# Mutating a nanobody against Limnospira reverse transcriptase

The target was a reverse transcriptase from Limnospira, possibly a single domain of it.

Target sequence: MKGCKAHTEVIKGVIKQHKTAPQSALISKLNPSIKGWSNYYSGVVSSETFNKLDNIVWLMLRAWTVSRCRKVNYEKLGNYFQQGTVKLSNGKERHESWLFKTKDGFQLWKHN

Starting nanobody (numbered sequentially, like the target): EVQLVESGGGLVQAGGSLRLSCVASGITLENGLLAWYRQPPGNERDWVATIDDDDEDYADSVKGRFTVSRDNAKNTLYLQMNSLEPEDTATYYCWDPDNDIWGQGTLVTVSS

Folding the sequences together gives this model.
């Protein structure tokens, strides 16, 4: 799907431009793109496709995080990624194996 | 036509080494996000390693034993697997998320 490839290229570009930026700055730049794309395509893109996009984002964010954590003992993946519960549009809760968020709760939007 | 073809799998004794190759045709691999996954018998496909430009990332279970690399001149992604364990037995796949293409897989069997 042409829209998915263009979207992931935008996300990749933002991540590459933020290699030394704080996590909150990266989230701030990514969230509008992810929210906008997900809302625009919500009627035509399957849940499976949204999960694939979230997996691609996960791979890229892990690489970004690992490159930062190499030097500092207390900088661990757990400082950037947590498991947790999110609230779905129908009011139900879902456990997520990964959330990318700051200590004070500023959280990256997921496509699904 | 775009293809990814894995090779280098086989039967190896525990403690041994193998080098897997993933050769691309119809696309270039030189600046893409690429990943290795594996599917153990009877299980789901698990992430193993990622390369994005020069950044490498590894699952905890393979860290220090496996090395991912890319040879742009040969349009080939590699996975060097050392100190192999029976738990590494799986079909190994390369994935190009940008083109949403998987290889056919190469079987690695590690005997005790």
């Amino acid at each position: 799907m042409k829209g998915c490839k263009a979207h992931t290229e935008v996300i990749k570009g933002v991540i590459k431009q933020h290699k030394t930026a704080p996590q909150s700055a990266l989230i701030s730049k990514l969230n509008p793109s992810i929210k906008g794309w997900s809302n625009y395509y919500s009627g035509v893109v399957s849940s499976e496709t949204f999960n694939k996009l979230d997996n691609i984002v996960w791979l890229m964010l892990r690489a970004w995080t690992v490159s930062r954590c190499r030097k500092v003992n207390y900088e661990k993946l757990g400082n950037y990624f947590q498991q947790g519960t999110v609230k779905l549009s129908n009011g139900k809760e879902r456990h997520e194996s990964w959330l990318f968020k700051t200590k004070d709760g500023f959280q990256l939007w997921k496509h699904n | 036509e775009v293809q990814l073809v894995e090779s280098g799998g086989g039967l190896v004794q525990a403690g041994g080494s193998l080098r897997l190759s993933c050769v691309a045709s119809g696309i270039t691999l030189e600046n893409g996000l690429l990943a290795w996954y594996r599917q153990p018998p009877g299980n789901e496909r698990d992430w193993v390693a990622t390369i994005d430009d020069d950044d490498e990332d590894y699952a905890d279970s393979v860290k220090g034993r496996f090395t991912v690399s890319r040879d742009n001149a040969k349009n080939t992604l590699y996975l060097q697997m050392n100190s192999l364990e029976p738990e590494d037995t799986a079909t190994y796949y390369c994935w190009d998320p940008d083109n949403d293409i998987w290889g056919q897989g190469t079987l690695v069997t590690v005997s005790s």

All structures and binding changes described here were predicted by computer, and none was measured in the lab.

## Trial 1: Asp52→Tyr and Asp98→Asn

The binder's Asp52, in CDR2, only grazed target Lys16. Asp98, in CDR3, formed a salt bridge with target Lys12 but lay near the like-charged Glu9. The predictions read as a probable gain in affinity, and the pair became the template, the design on which further mutations were made.

Tyr52 rested against target Lys12, Met60 and Ala63, Asn98 hydrogen-bonded to Glu9, and binder Asn31 gained a backbone hydrogen bond to Lys12. Either the added ring or the relief of charge repulsion could have helped.

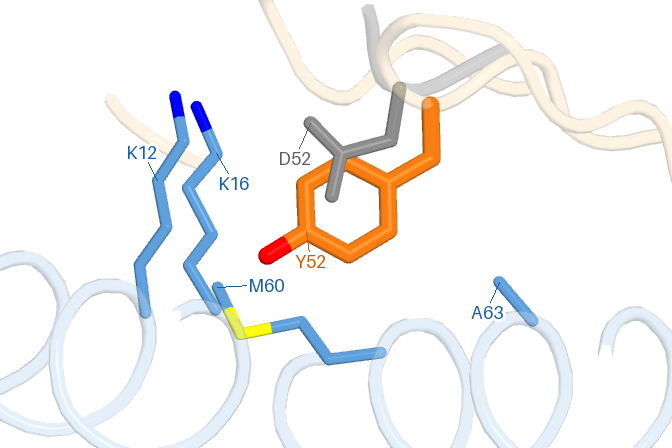
Asp52→Tyr, with the old side chain in gray, the new one in orange, and target Lys12, Lys16, Met60 and Ala63 in blue. Dashes in these pictures mark polar contacts in a single prediction; the text follows the consensus of the predictions, so the two can differ.

## Trial 2: Leu33→Phe and Asp53→Ser

Leu33, in CDR1, lay against target Leu59 and Met60, while Asp53, in CDR2, paired with target Lys16. Had these mutations been adopted, the target would be expected to be held far more weakly, so the template stood.

The variant had no reliable placement on the target. Phenylalanine may have crowded a snug site, serine may have cost a useful salt bridge, or both.

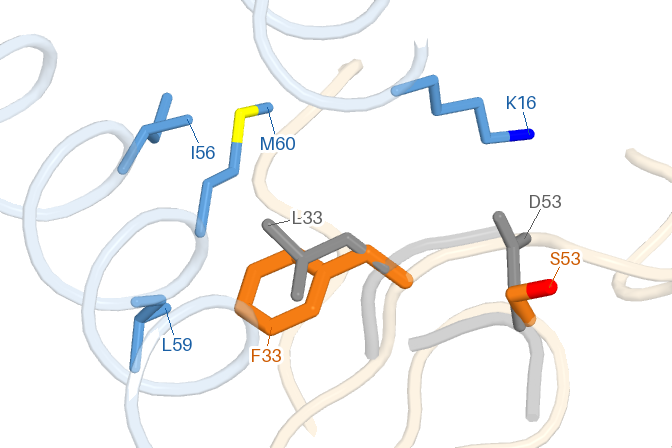
Leu33→Phe and Asp53→Ser, laid onto the template's pose beside target Lys16, Ile56, Leu59 and Met60.

## Trial 3: Asp57→Thr

Asp57, in CDR2, touched target Arg62 and Val66 and formed a salt bridge with the arginine. The mutation was predicted to be strongly affinity-reducing and was dropped.

No dependable binding geometry emerged. Threonine is similar in size to aspartate but branched and uncharged, which suggests that the charge pairing with Arg62 mattered.

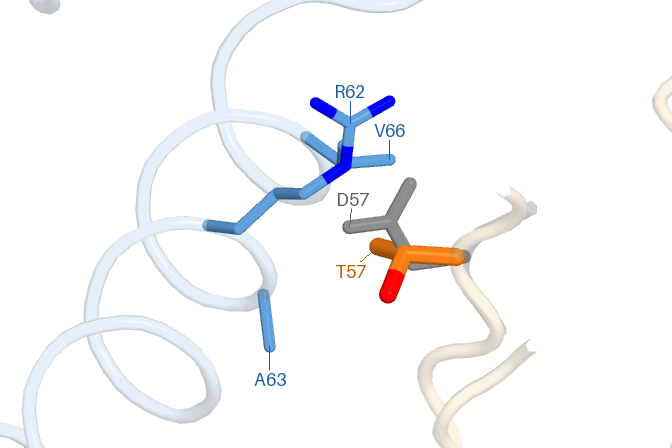
Asp57→Thr with target Arg62, Ala63 and Val66.

## Trial 4: Tyr58→Ile

Tyr58, in CDR2, made a backbone hydrogen bond to target Arg62. The computed consequence of the mutation was preserved binding, and the template stayed as it was.

Ile58 kept the bond, and binder Trp95 picked up a contact with target Lys52. A main-chain bond can survive a change of side chain, which probably explains the tolerance.

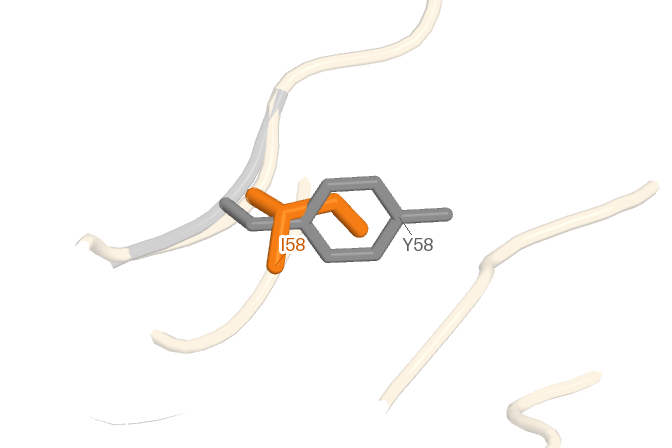
Tyr58→Ile, with no target residue close enough to be drawn.

## Trial 5: Thr50→Ser and Pro97→Met

Thr50, in CDR2, brushed target Leu59, and Pro97, in CDR3, sat against target Ile56. With both mutations in place, the modelled binder fell far short of the template, and neither was kept.

Its position on the target was uncertain. Serine removed a methyl group, while methionine replaced a ring that constrains the backbone with a long, flexible chain. Their effects could not be separated.

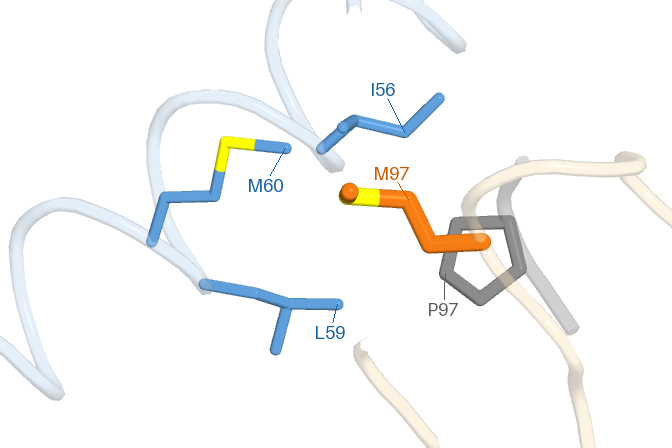
Pro97→Met, laid onto the template's pose near target Ile56, Leu59 and Met60.

## Trial 6: Pro97→Tyr and Asn98→Asp

In the template's CDR3, Pro97 contacted target Ile56 and Asn98 hydrogen-bonded to target Glu9. The predictions pointed to a large loss in affinity, so the pair was set aside.

No trustworthy complex was obtained. Suspicion fell on the loss of proline, shared with the previous trial, though the restored charge at 98 could not be excluded.

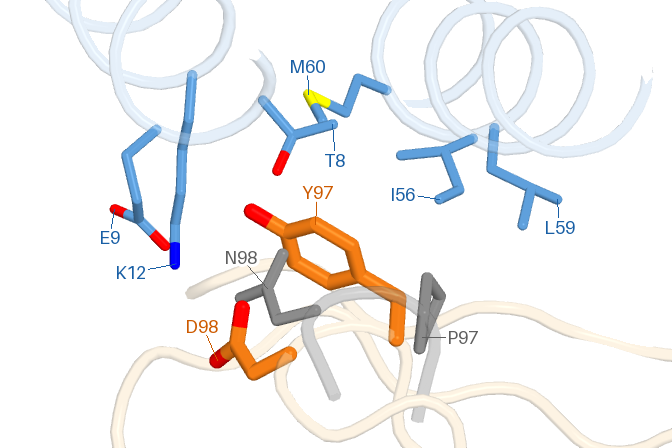
Pro97→Tyr and Asn98→Asp among target Thr8, Glu9, Lys12, Ile56, Leu59 and Met60.

## Trial 7: Tyr58→Ile and Asn98→Asp

Binder Tyr58 had its backbone bond to target Arg62, and Asn98 its hydrogen bond to target Glu9. With these mutations the target was predicted to be held more tightly, and the variant became the template.

Ile58 retained the backbone bond. Asp98 regained the salt bridge with target Lys12, despite nearby Glu9. Binder Asn31 and Tyr52 lost their contacts with Lys12, and Asn99 lost its hydrogen bond to target Lys5.

Since Ile58 alone had been neutral, aspartate probably made the difference, at least alongside isoleucine. By extension, Tyr52 was the likelier source of the first trial's gain.

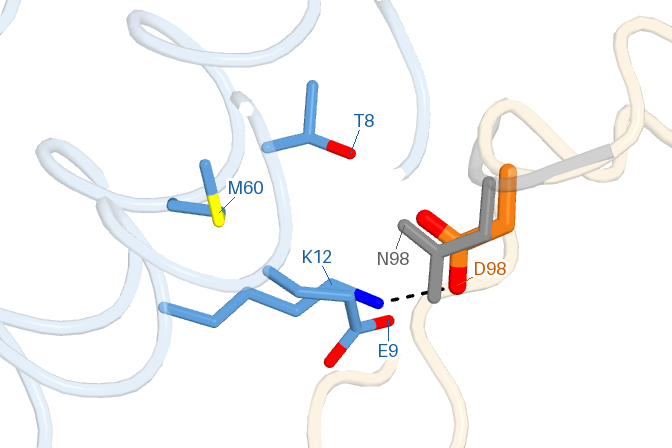
Asn98→Asp with target Thr8, Glu9, Lys12 and Met60.

## Trial 8: Ile58→Tyr and Pro97→Phe

Binder Ile58 was bonded through the backbone to target Arg62, and Pro97 leaned on target Ile56. The combination was computed to be sharply affinity-reducing and was discarded.

It could not be placed with confidence. Tyrosine at 58 had been compatible with earlier templates, making phenylalanine at 97 the likelier cause.

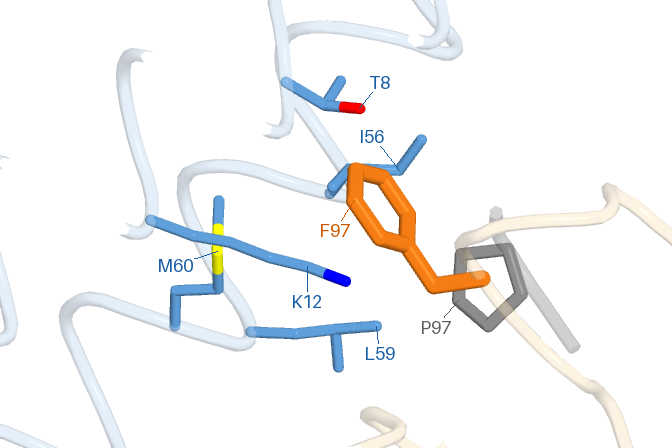
Pro97→Phe, laid onto the template's pose near target Thr8, Lys12, Ile56, Leu59 and Met60.

## Trial 9: Glu30→Asp

Glu30, in CDR1, had no consistent contact with the target. The predicted consequence of shortening it was essentially unchanged binding, and Glu30 stayed.

Asp30 found no steady partner either, although binder Leu33 lost its contact with target Met60. A change that conserved charge away from the interface presumably had little to act on.

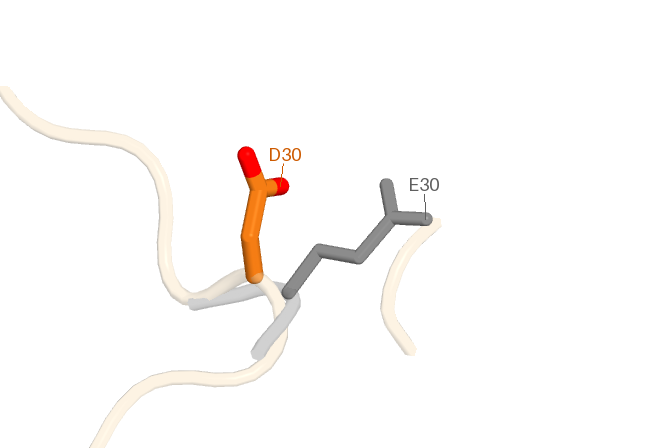
Glu30→Asp, with no target residue near enough to appear.

## Trial 10: Glu56→Phe

Glu56, in CDR2, made only glancing contact with target Val66. With phenylalanine in place, the modelled binder appeared to match the template, which was retained.

Phe56 lay against target Arg70 and made a backbone hydrogen bond to it. Binder Tyr52 meanwhile traded contact with target Ala63 for Lys12. Aromatic rings often pair well with arginine, but these contacts brought no evident net benefit.

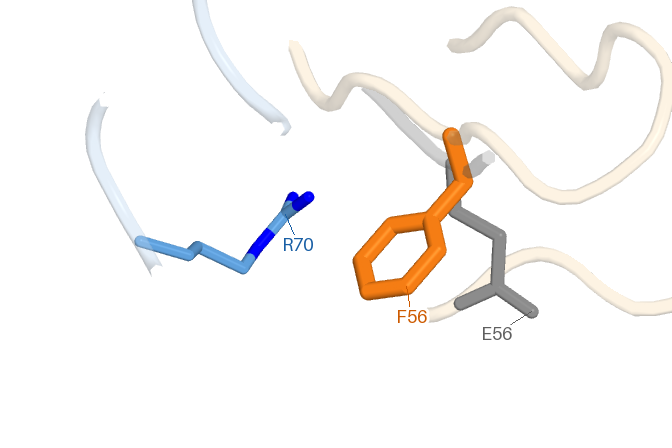
Glu56→Phe beside target Arg70.

## Trial 11: Leu33→Gly

Binder Leu33 rested on target Met60. The computed result of removing its side chain was a steep loss in affinity, so leucine remained.

The complex became poorly defined. Glycine probably left a gap against the target's hydrophobic surface and may also have loosened CDR1.

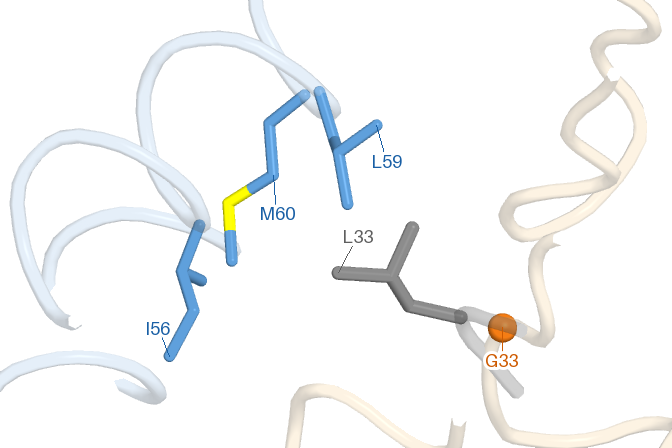
Leu33→Gly with target Ile56, Leu59 and Met60.

## Trial 12: Asp57→Leu

Binder Asp57 lay against target Arg62 and formed a salt bridge with it. Had leucine been adopted, the predicted hold on the target would have been far weaker, so the template was unchanged.

No reliable arrangement was found. Leucine roughly mimics aspartate's branching but lacks its charge. Together with the threonine result, this suggested that neither a polar nor a greasy neutral group could replace the carboxylate.

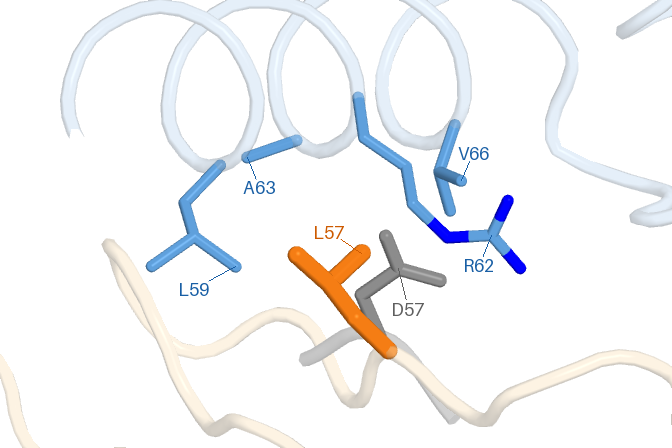
Asp57→Leu with target Leu59, Arg62, Ala63 and Val66.

## Trial 13: Asp57→Leu and Pro97→Phe

This trial altered both the binder's salt bridge to target Arg62 and its proline contact with target Ile56. The pair was predicted to be severely affinity-reducing and was not kept.

Again the binder had no credible placement. Leu57 alone had been enough for that, so the result said little about Phe97 except that it offered no rescue.

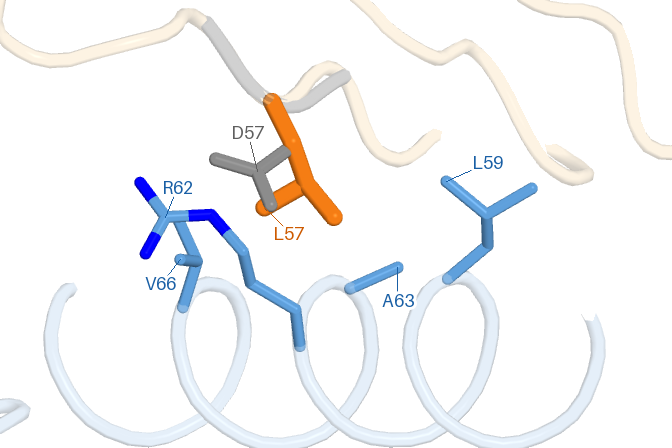
Asp57→Leu, laid onto the template's pose near target Leu59, Arg62, Ala63 and Val66.

## Trial 14: Pro97→Asp

Binder Pro97, which touched target Ile56, was this time changed alone. The modelled consequence was greatly weakened binding, and proline stayed.

The variant lacked a well-defined pose, showing that a mutation here could be disruptive by itself. Aspartate would put charge against a hydrophobic surface, but the results with uncharged replacements hinted that proline's shape mattered too.

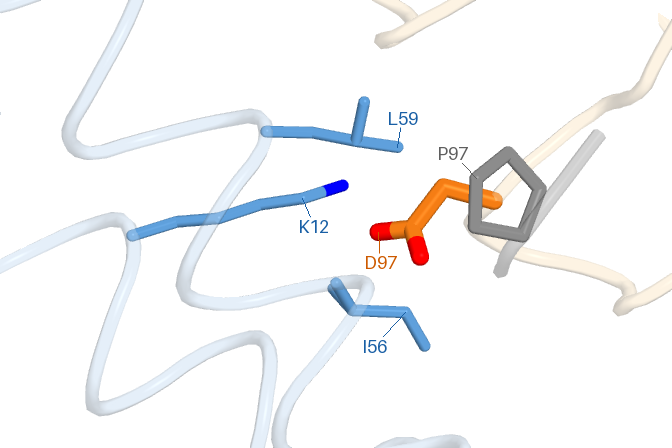
Pro97→Asp, laid onto the template's pose near target Lys12, Ile56 and Leu59.

## Trial 15: Trp95→Leu

Trp95, at the base of CDR3, contacted target Lys52, Ile56 and Leu59. With leucine in place, the binder was predicted to outbind the template, and the mutation was carried forward.

Leu95 itself made no steady target contact. However, binder Thr50 now pressed against target Leu59, and Tyr52 left Ala63 to lie along target Lys12 and hydrogen-bond to its backbone. The bulky indole may have kept the surfaces from settling together, a reminder that a residue can touch the target without helping.

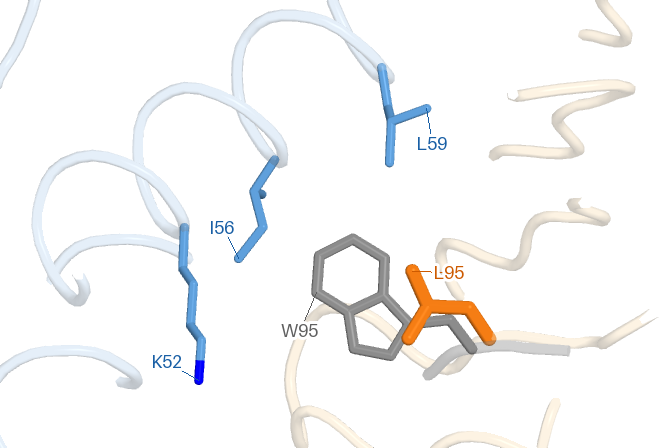
Trp95→Leu with target Lys52, Ile56 and Leu59.

## Trial 16: Pro97→Val

In the new template, Pro97 touched both Ile56 and Leu59 of the target. The prediction for valine was a large drop in affinity, and it was rejected.

Val97 kept both contacts, and the only loss was between binder Asp55 and target Ser67, so contacts hardly explained the result. Since even a compact hydrophobic substitute fared poorly, proline's ring probably served to shape CDR3.

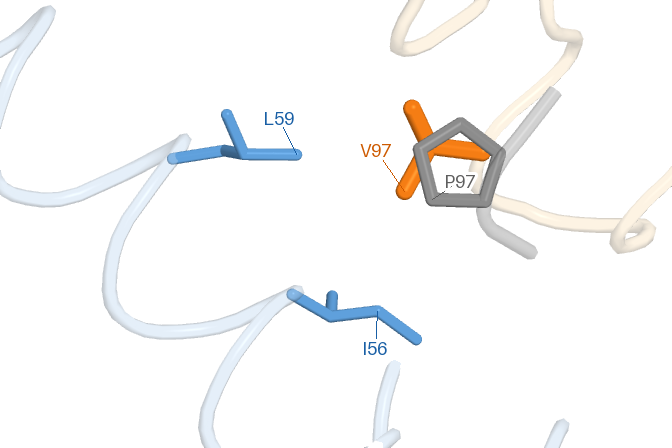
Pro97→Val against target Ile56 and Leu59.

## Trial 17: Tyr52→Phe

Binder Tyr52 lay against target Lys12 and Met60 and hydrogen-bonded to the Lys12 backbone. Without its hydroxyl, the target was expected to be held more tightly, and Phe52 entered the template.

The hydrogen bond disappeared, but the ring now touched target Ile15 and Lys16 as well as Lys12 and Met60. Binder Asn31 gained a backbone hydrogen bond to Lys16, and Asp53 settled against that lysine. Lysine's stem is nonpolar, so the site probably offered a largely hydrophobic cradle that suited a plain ring.

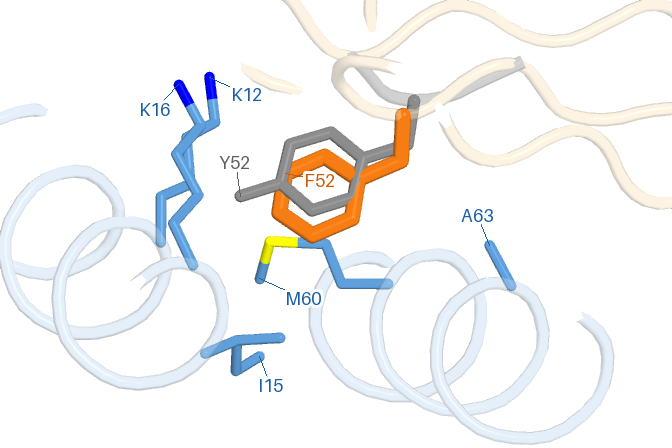
Tyr52→Phe among target Lys12, Ile15, Lys16, Met60 and Ala63.

## Trial 18: Asp55→Leu and Glu56→Phe

In CDR2, Asp55 touched target Ala63 and Ser67, hydrogen-bonding to the serine, while Glu56 made a backbone bond to target Arg70. The pair was computed to be affinity-neutral and was not adopted.

Leu55 gave up Ser67 and contacted target Lys19, Ala63 and Trp64. Phe56 kept the backbone bond and lay against Arg70, and binder Asp54 gained a salt bridge with Lys19. The gains may simply have offset the losses.

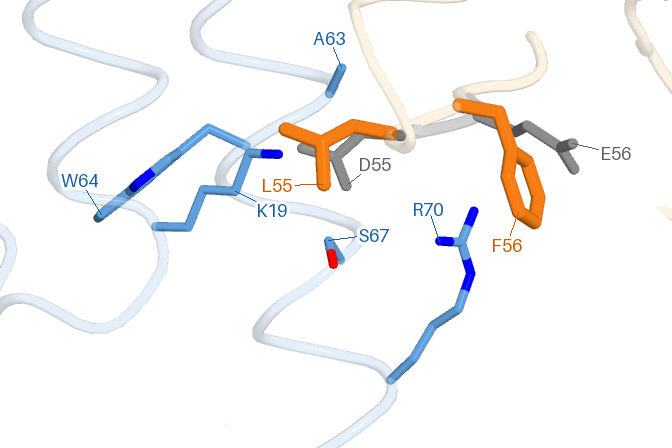
Asp55→Leu and Glu56→Phe with target Lys19, Ala63, Trp64, Ser67 and Arg70.

## The final design

The best design came from trial 17 and differed from the start by Asp52→Phe, Tyr58→Ile and Trp95→Leu. It was predicted to bind far better than the starting nanobody, with a confidently modelled interface.

Final sequence: EVQLVESGGGLVQAGGSLRLSCVASGITLENGLLAWYRQPPGNERDWVATIFDDDEDIADSVKGRFTVSRDNAKNTLYLQMNSLEPEDTATYYCLDPDNDIWGQGTLVTVSS

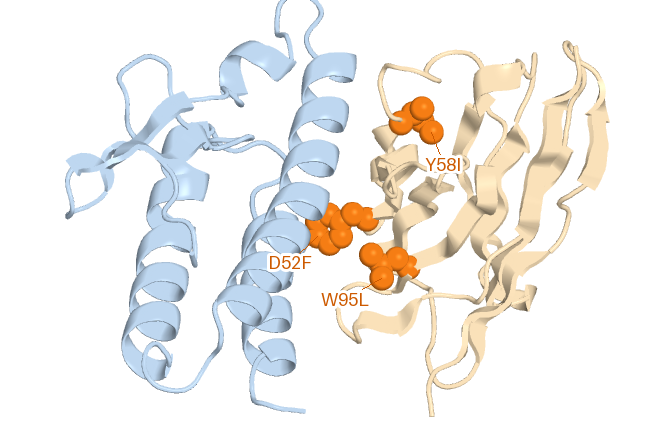
The final complex, with the target in pale blue, the binder in pale orange and the side chains that differ from the start as orange spheres.

## What this target wants from a binder

The predictions favored hydrophobic cover for the target's helical patch of Ile56, Leu59 and Met60, supplied by binder Leu33, Thr50, Pro97 and the unmutated framework residue Trp47. Position 52 did best with phenylalanine, nestled among target Lys12, Ile15, Lys16 and Met60. At 95, leucine was preferred to tryptophan.

Around this core, they favored acidic side chains facing the target's basic ones, most clearly Asp57 opposite Arg62 and probably Asp98 opposite Lys12. Binder Asp53, Asp60 and Asp100 also paired with target Lys19, Arg62 and Lys52, respectively, though their individual worth was not isolated. Binder positions 30, 55, 56 and 58 tolerated the changes tried.

The predictions argued against replacing Pro97, neutralizing Asp57 or stripping away Leu33's side chain, and cautioned against combining Phe33 with Ser53.